Designing a minibinder against a Paenibacillus MarR family regulator

The binder covers a largely helical surface of the target, a DNA-binding MarR family transcriptional regulator from Paenibacillus. Much of this surface is hydrophobic, with polar and charged residues along its edges.

Target sequence: METEQAVLEQMEETSRRIMRKLVSYGKYVDRRFSGSQVSALQTIEFYGSLKVSQLAECLSLSSSAVTLLCDKLIHNGYLQRERSLDDRRVVCLVITPLGKEMLQQLLDKEKEVISRWLTGISLDEMKQFSNTLHRIRENVKKL

Starting binder, three helices in 63 residues: SLARRLREFFRRVREESRRVYGPNAPLTPFQRAAVADKVAKRSGNSRNSFFYALLEFFMSLLE

Co-folded model of the target and the binder:
Amino acid sequence: METEQAVLEQMEETSRRIMRKLVSYGKYVDRRFSGSQVSALQTIEFYGSLKVSQLAECLSLSSSAVTLLCDKLIHNGYLQRERSLDDRRVVCLVITPLGKEMLQQLLDKEKEVISRWLTGISLDEMKQFSNTLHRIRENVKKL
Amino acid sequence: SLARRLREFFRRVREESRRVYGPNAPLTPFQRAAVADKVAKRSGNSRNSFFYALLEFFMSLLE
């Protein structure tokens, strides 16, 4: 008979192996971008457009660091500066169609990996797993 | 308890995410996984730290 401790040890070893593969794959997907570049594009896409000062606040970076980061994204065609229609002295950062495409490719690749890992797992098994995750989340909230 | 240790682990992951990516940056599940892996590796005496990291990844998919 397995003890609870023995089961938890097996889960930890399995989880370590899965996490190793998750991180390895994440490095492959992200090698064309730094993590800060991905975060900047996602943040601008989420809000639509942002001034450099607003993006700096979101990312907890200095305005000069954000300017350098954004200059690289603009050079590669993923981001552009636009003047505000309401005040031509205001310059905002806007993600380009190419930038949206690259971000979407990254997100689609992540979905593909997750789908591949679920091969052979029935819908009923996935529902049970989801229910277990929800119960764990509720237990964590009660504390 | 297990639930309390999970909550503490998730708090550490959120703190590390804010330090690396900023407080309001939306992250992909794989970016969250990378941060959780770093936190798990730093938890040298915790035998369940990688299990907690994997839970973070799957729970982020529910958000």

All structures and binding effects here are computed rather than measured, and may be mistaken. Each design mutates the binder's running best, which changes only when a design improves on it.

Design 1 is Ser1Asp/Met59Leu. Ser1 grazes target Leu143, and Met59, in the third helix, rests on target Ile136 and Arg137. Under these mutations, predicted affinity hardly moves. Asp1 finds no steady partner, while Leu59 meets target Leu133 and Arg137, apparently trading one hydrophobic contact for another.

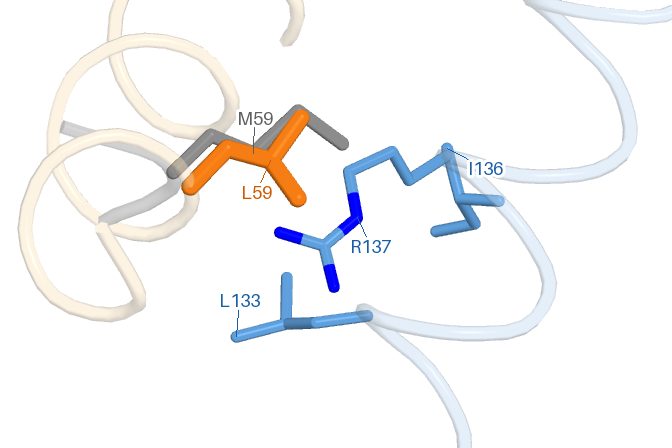
Met59Leu near target Leu133, Ile136 and Arg137, with the old side chain gray, the new one orange and target residues blue. Throughout, dashed lines are the polar contacts of just the one model drawn; some don't hold up in repeat predictions, and the text doesn't count them.

Design 2 is Ala25Tyr/Asn48Ser, both in loops. Ala25 lightly touches target Ser39, Thr43, Cys58 and Leu59, and Asn48 brushes target Leu8 and Glu12. This variant is likely looser than the running best. Its pose is uncertain; tyrosine may be too bulky at 25, but either mutation could be responsible.

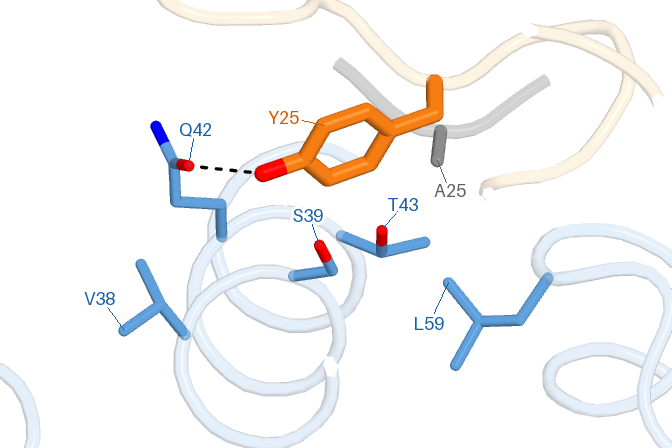
Ala25Tyr near target Val38, Ser39, Gln42, Thr43 and Leu59.

Design 3 is Phe51Leu. Phe51, in the third helix, lies against target Met11, and its backbone hydrogen-bonds to target Glu12. In terms of predicted binding, the mutation makes the binder superior, and it is carried forward. Leu51 keeps both contacts, so they do not explain the gain; a smaller, more flexible side chain may simply fit better.

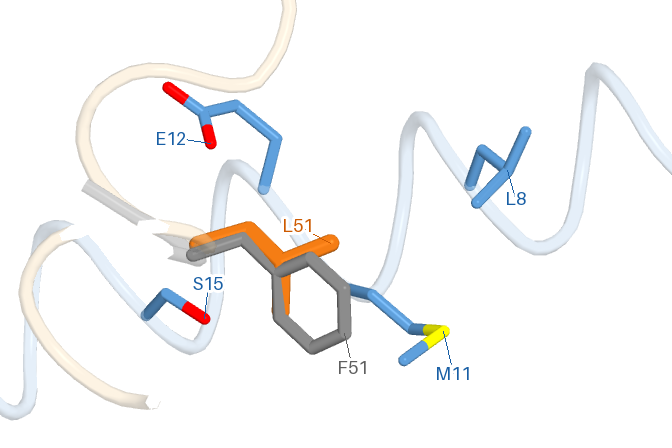
Phe51Leu near target Leu8, Met11, Glu12 and Ser15.

Design 4 is Phe58Ile/Met59Val. Phe58 sits on target Phe129 and Leu133, and Met59 on target Leu133, Ile136 and Arg137. Following these mutations, the binder is expected to bind more weakly. Ile58 keeps its partners, but Val59 only skims target Arg137, and binder Leu62 loses target Leu133. Shorter, beta-branched side chains probably fill this patch less well and suit a helix poorly.

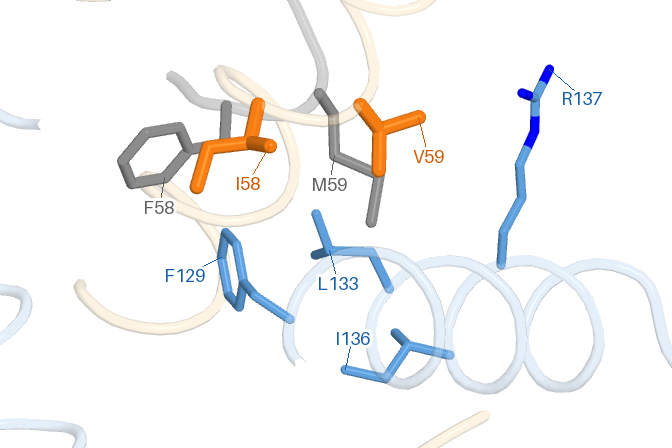
Phe58Ile/Met59Val near target Phe129, Leu133, Ile136 and Arg137.

Design 5 is Phe30Ala/Leu51Tyr. Phe30, in the second helix, nestles among target Leu22, Tyr25, Gly26, Glu110, Val113, Ile114 and Trp117, while Leu51 contacts target Met11 and Glu12. The pair worsens predicted binding greatly. No reliable pose emerges. Emptying a hydrophobic pocket is a plausible cause, though Tyr51 may also crowd its site.

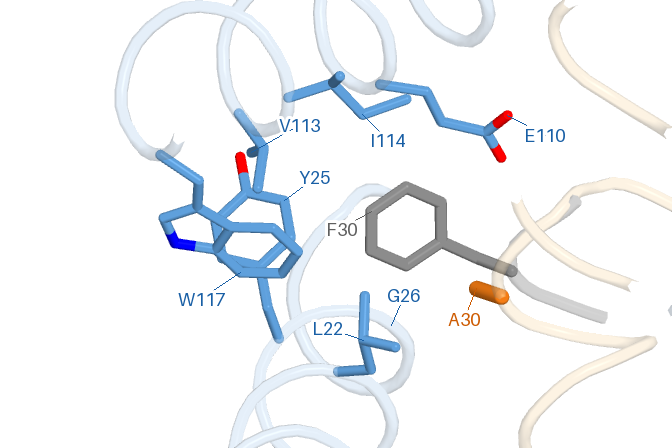
Phe30Ala, laid onto the earlier pose, among target Leu22, Tyr25, Gly26, Glu110, Val113, Ile114 and Trp117.

Design 6 is Leu27Ile/Ala33Gly. Loop residue Leu27 grazes target Gln42, and Ala33, in the second helix, rests on target Leu22. The variant's computed affinity is roughly maintained. Ile27 stays marginal and Gly33 only brushes target Met19 and Leu22, suggesting that the alanine methyl contributes little.

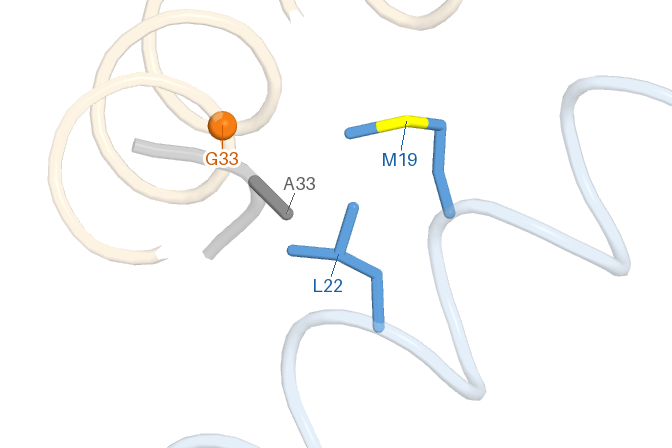
Ala33Gly near target Met19 and Leu22.

Design 7 is Gln31Thr, in the second helix, where the glutamine makes faint contact with target Gly35 and Val38. Under this mutation, predicted affinity falls. Thr31 just reaches target Gln42. Such light contacts explain little, but threonine is shorter and less favorable in a helix.

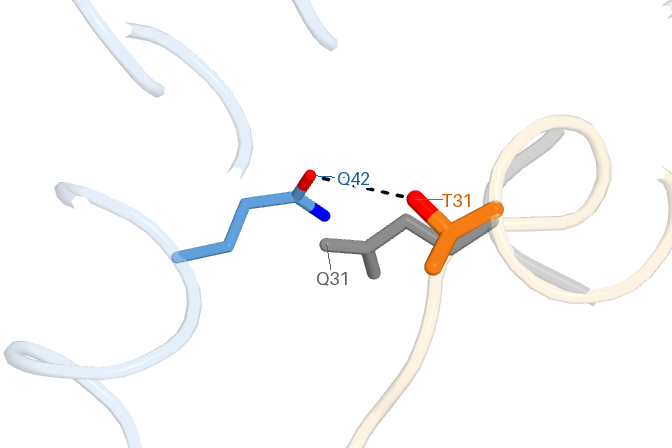
Gln31Thr near target Gln42, with the old binder laid onto the new pose.

Design 8 is Pro26Arg/Phe50Tyr. Loop residue Pro26 skims target Gln42 and Thr43; Phe50, in the third helix, lies across target Glu12, Ser15, Arg16 and Met19. This variant is likely tighter and becomes the running best. Tyr50 keeps the same partners. Arg26 lies against target Gln42, Thr43 and Phe46, and its backbone hydrogen-bonds to target Ser39 and Thr43. Binder Asn24 and Ala25 gain backbone bonds to target Cys58, and binder Gln31 bonds to the backbone of target Gly35, so the loop appears better seated.

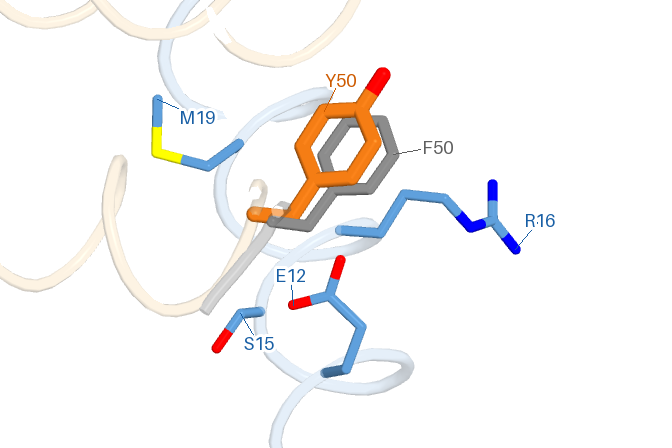
Phe50Tyr near target Glu12, Ser15, Arg16 and Met19.

Design 9 is Arg26Pro, which restores proline at the position contacting target Ser39, Gln42, Thr43 and Phe46 and retains Tyr50. For binding, the mutation presumably makes the binder inferior to the running best. Pro26 still meets the last three, but its backbone bonds vanish, as do those of binder Asn24, Ala25 and Thr28. This supports a role for Arg26 in the previous gain, probably because proline has no backbone NH to donate and constrains the loop.

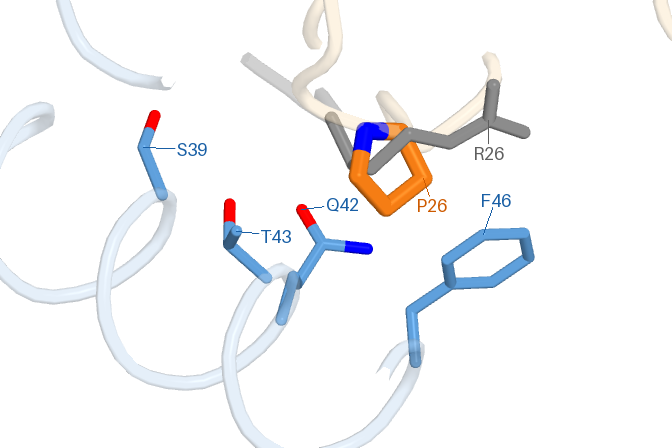
Arg26Pro near target Ser39, Gln42, Thr43 and Phe46.

Design 10 is Met59Leu alone. Met59 covers target Leu133, Ile136 and Arg137, with a backbone bond to the last. Following the mutation, the binder is predicted to bind about as strongly as before. Leu59 keeps only target Leu133, so methionine's extra reach seems dispensable.

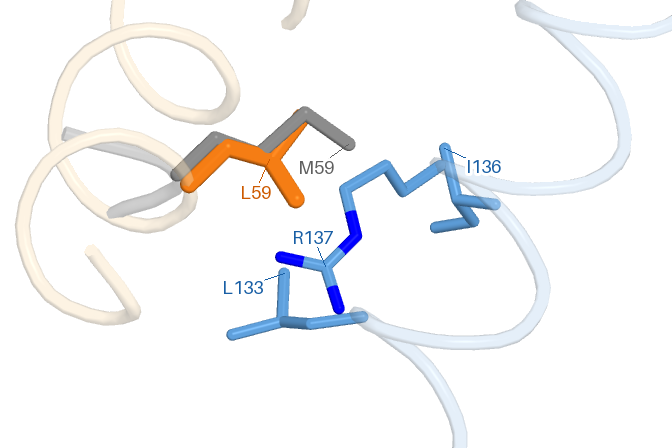
Met59Leu near target Leu133, Ile136 and Arg137.

Design 11 is Tyr50Arg, replacing the ring over target Glu12, Ser15, Arg16 and Met19. It tends to leave modelled binding alone. Arg50 loses target Met19 but keeps the others and the backbone bond to Glu12; its long side chain may stand in for the ring on this mostly polar patch.

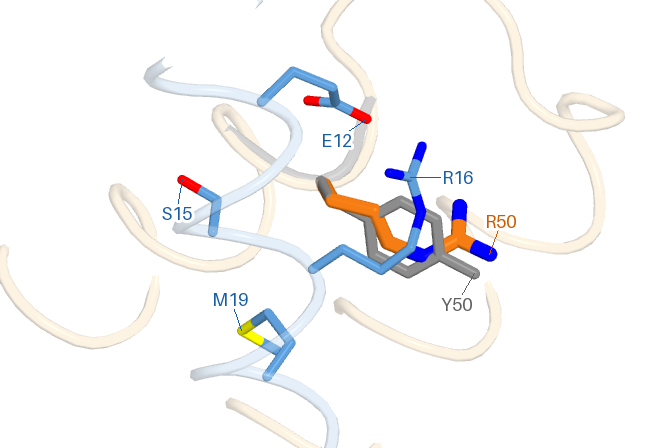
Tyr50Arg near target Glu12, Ser15, Arg16 and Met19.

Design 12 is Arg7Lys/Asn48Tyr. Arg7, in the first helix, contacts target Val140 and Leu143 and hydrogen-bonds to the latter's backbone; Asn48 grazes target Leu8 and Glu12. The variant's predicted affinity increases, and both mutations are kept. Lys7 reproduces the arginine's contacts, while Tyr48 spreads over target Leu8, Glu9 and Glu12, plausibly burying more surface.

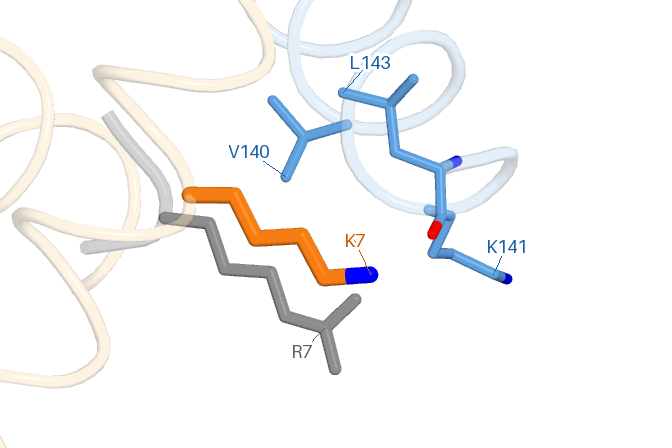
Arg7Lys near target Val140, Lys141 and Leu143.

Design 13 is Tyr48Gly, removing the ring from target Leu8, Glu9 and Glu12. Under this mutation, computed affinity drops. Gly48 hardly reaches even Glu12, which suggests that the ring's packing matters, although glycine may also loosen the loop.

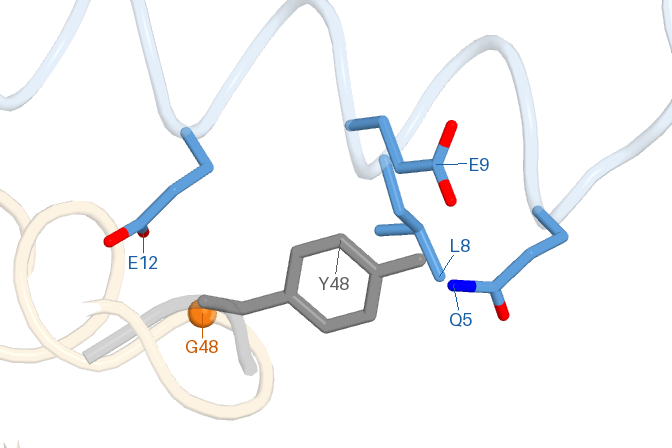
Tyr48Gly near target Gln5, Leu8, Glu9 and Glu12.

Design 14 is Ala3Glu/Tyr21Phe, both in the first helix. Ala3 brushes target Val140 and Leu143, and Tyr21 brushes target Ser39, Cys58 and Leu59. This binder is likely looser than the running best. Glu3 lies against target Asn139 and Leu143, and Phe21 keeps the same faint contacts, leaving the decline unexplained.

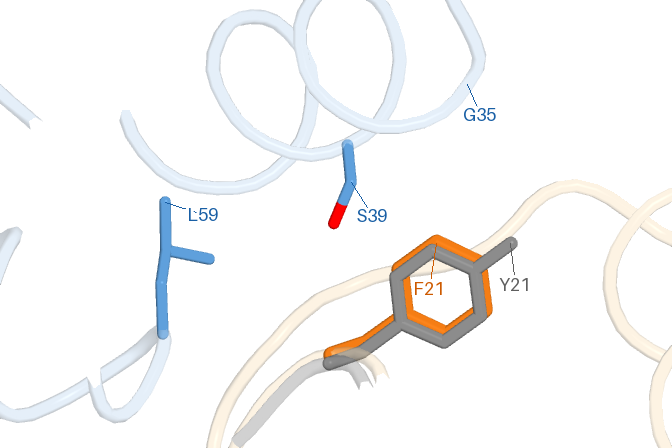
Tyr21Phe near target Gly35, Ser39 and Leu59.

Design 15 is Pro29His/Asp37Tyr, both in the second helix. Pro29 skims target Leu107 and Glu110, and Asp37 rests on target Val23. In predicted binding, the pair makes the binder superior, and both are carried forward. His29 only grazes target Glu110, while Tyr37 covers target Met19, Arg20 and Val23, and binder Tyr50 gives up Met19. A ring probably suits these nonpolar surfaces better than a carboxylate, though neither mutation is tested alone.

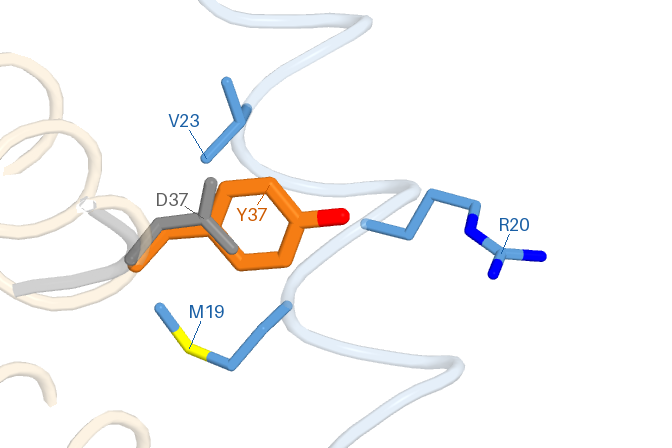
Asp37Tyr near target Met19, Arg20 and Val23.

Design 16 is Ala3Val/Ala25Val. Ala3 lightly touches target Val140 and Leu143, and Ala25 shares a backbone hydrogen bond with target Cys58. Following these mutations, the binder is expected to bind more weakly. Val3 meets target Asn139, Val140 and Leu143, and Val25 meets target Ser39 and Leu59. However, the bond from 25 to Cys58 disappears, along with that from binder Arg26 to target Ser39, so added bulk may displace the loop.

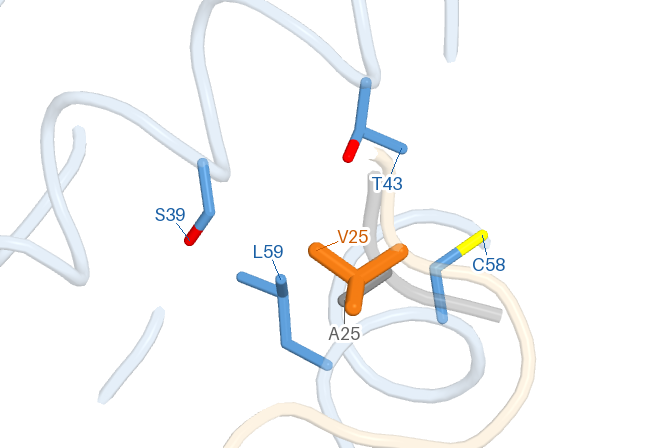
Ala25Val near target Ser39, Thr43, Cys58 and Leu59.

Design 17 is Glu8Arg/Ser49Val. Glu8, in the first helix, has no steady target partner; Ser49, starting the third, hydrogen-bonds through its backbone to target Glu12. The pair leaves predicted binding about the same. Arg8 also lacks a partner, and Val49 keeps the bond, which needs no particular side chain.

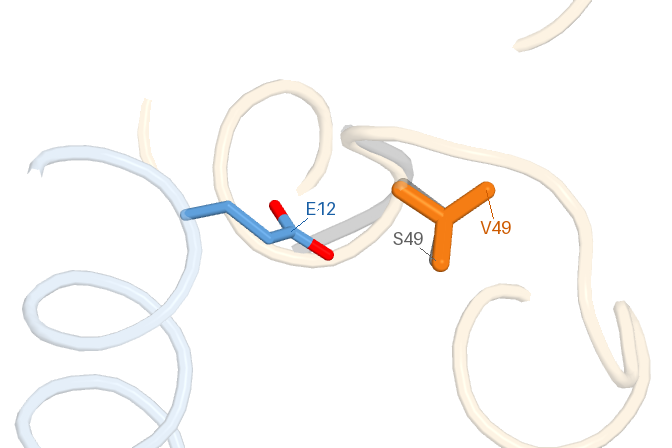
Ser49Val near target Glu12.

The overall best is design 15, carrying Arg7Lys/Pro26Arg/Pro29His/Asp37Tyr/Asn48Tyr/Phe50Tyr/Phe51Leu. It has a confidently modelled interface and is predicted to bind far better than the start.

Final sequence: SLARRLKEFFRRVREESRRVYGPNARLTHFQRAAVAYKVAKRSGNSRYSYLYALLEFFMSLLE

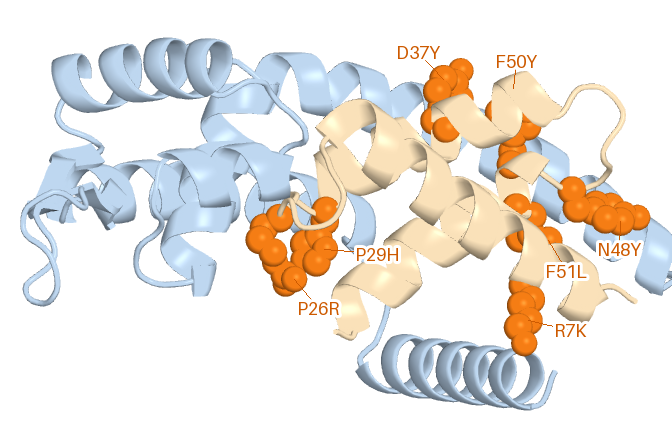
The final complex, with the target pale blue, the binder pale orange and side chains that differ from the start as orange spheres.

The predictions favor a binder with a hydrophobic center: Phe30 in the target pocket around Leu22, Val113 and Ile114, leucine over phenylalanine at 51 against target Met11, and Phe58 with methionine or leucine at 59 near target Leu133. Binder Leu54, Phe57, Leu61 and Leu62 complete this face but are untested. At the edges, they favor tyrosine at 48 over target Leu8, Glu9 and Glu12, and probably at 37 over target Met19, Arg20 and Val23. Position 50 accepts tyrosine or arginine.

They also favor a binder loop whose backbone can bond to target Ser39, Thr43 and Cys58, with alanine at 25 and arginine at 26, followed by glutamine at 31 in the next helix. Proline at 26, threonine at 31 and glycine at 48 are best avoided. On the weaker evidence of paired mutations, so are larger residues at 3 and 25, alanine at 30, and beta-branched residues at 58 and 59.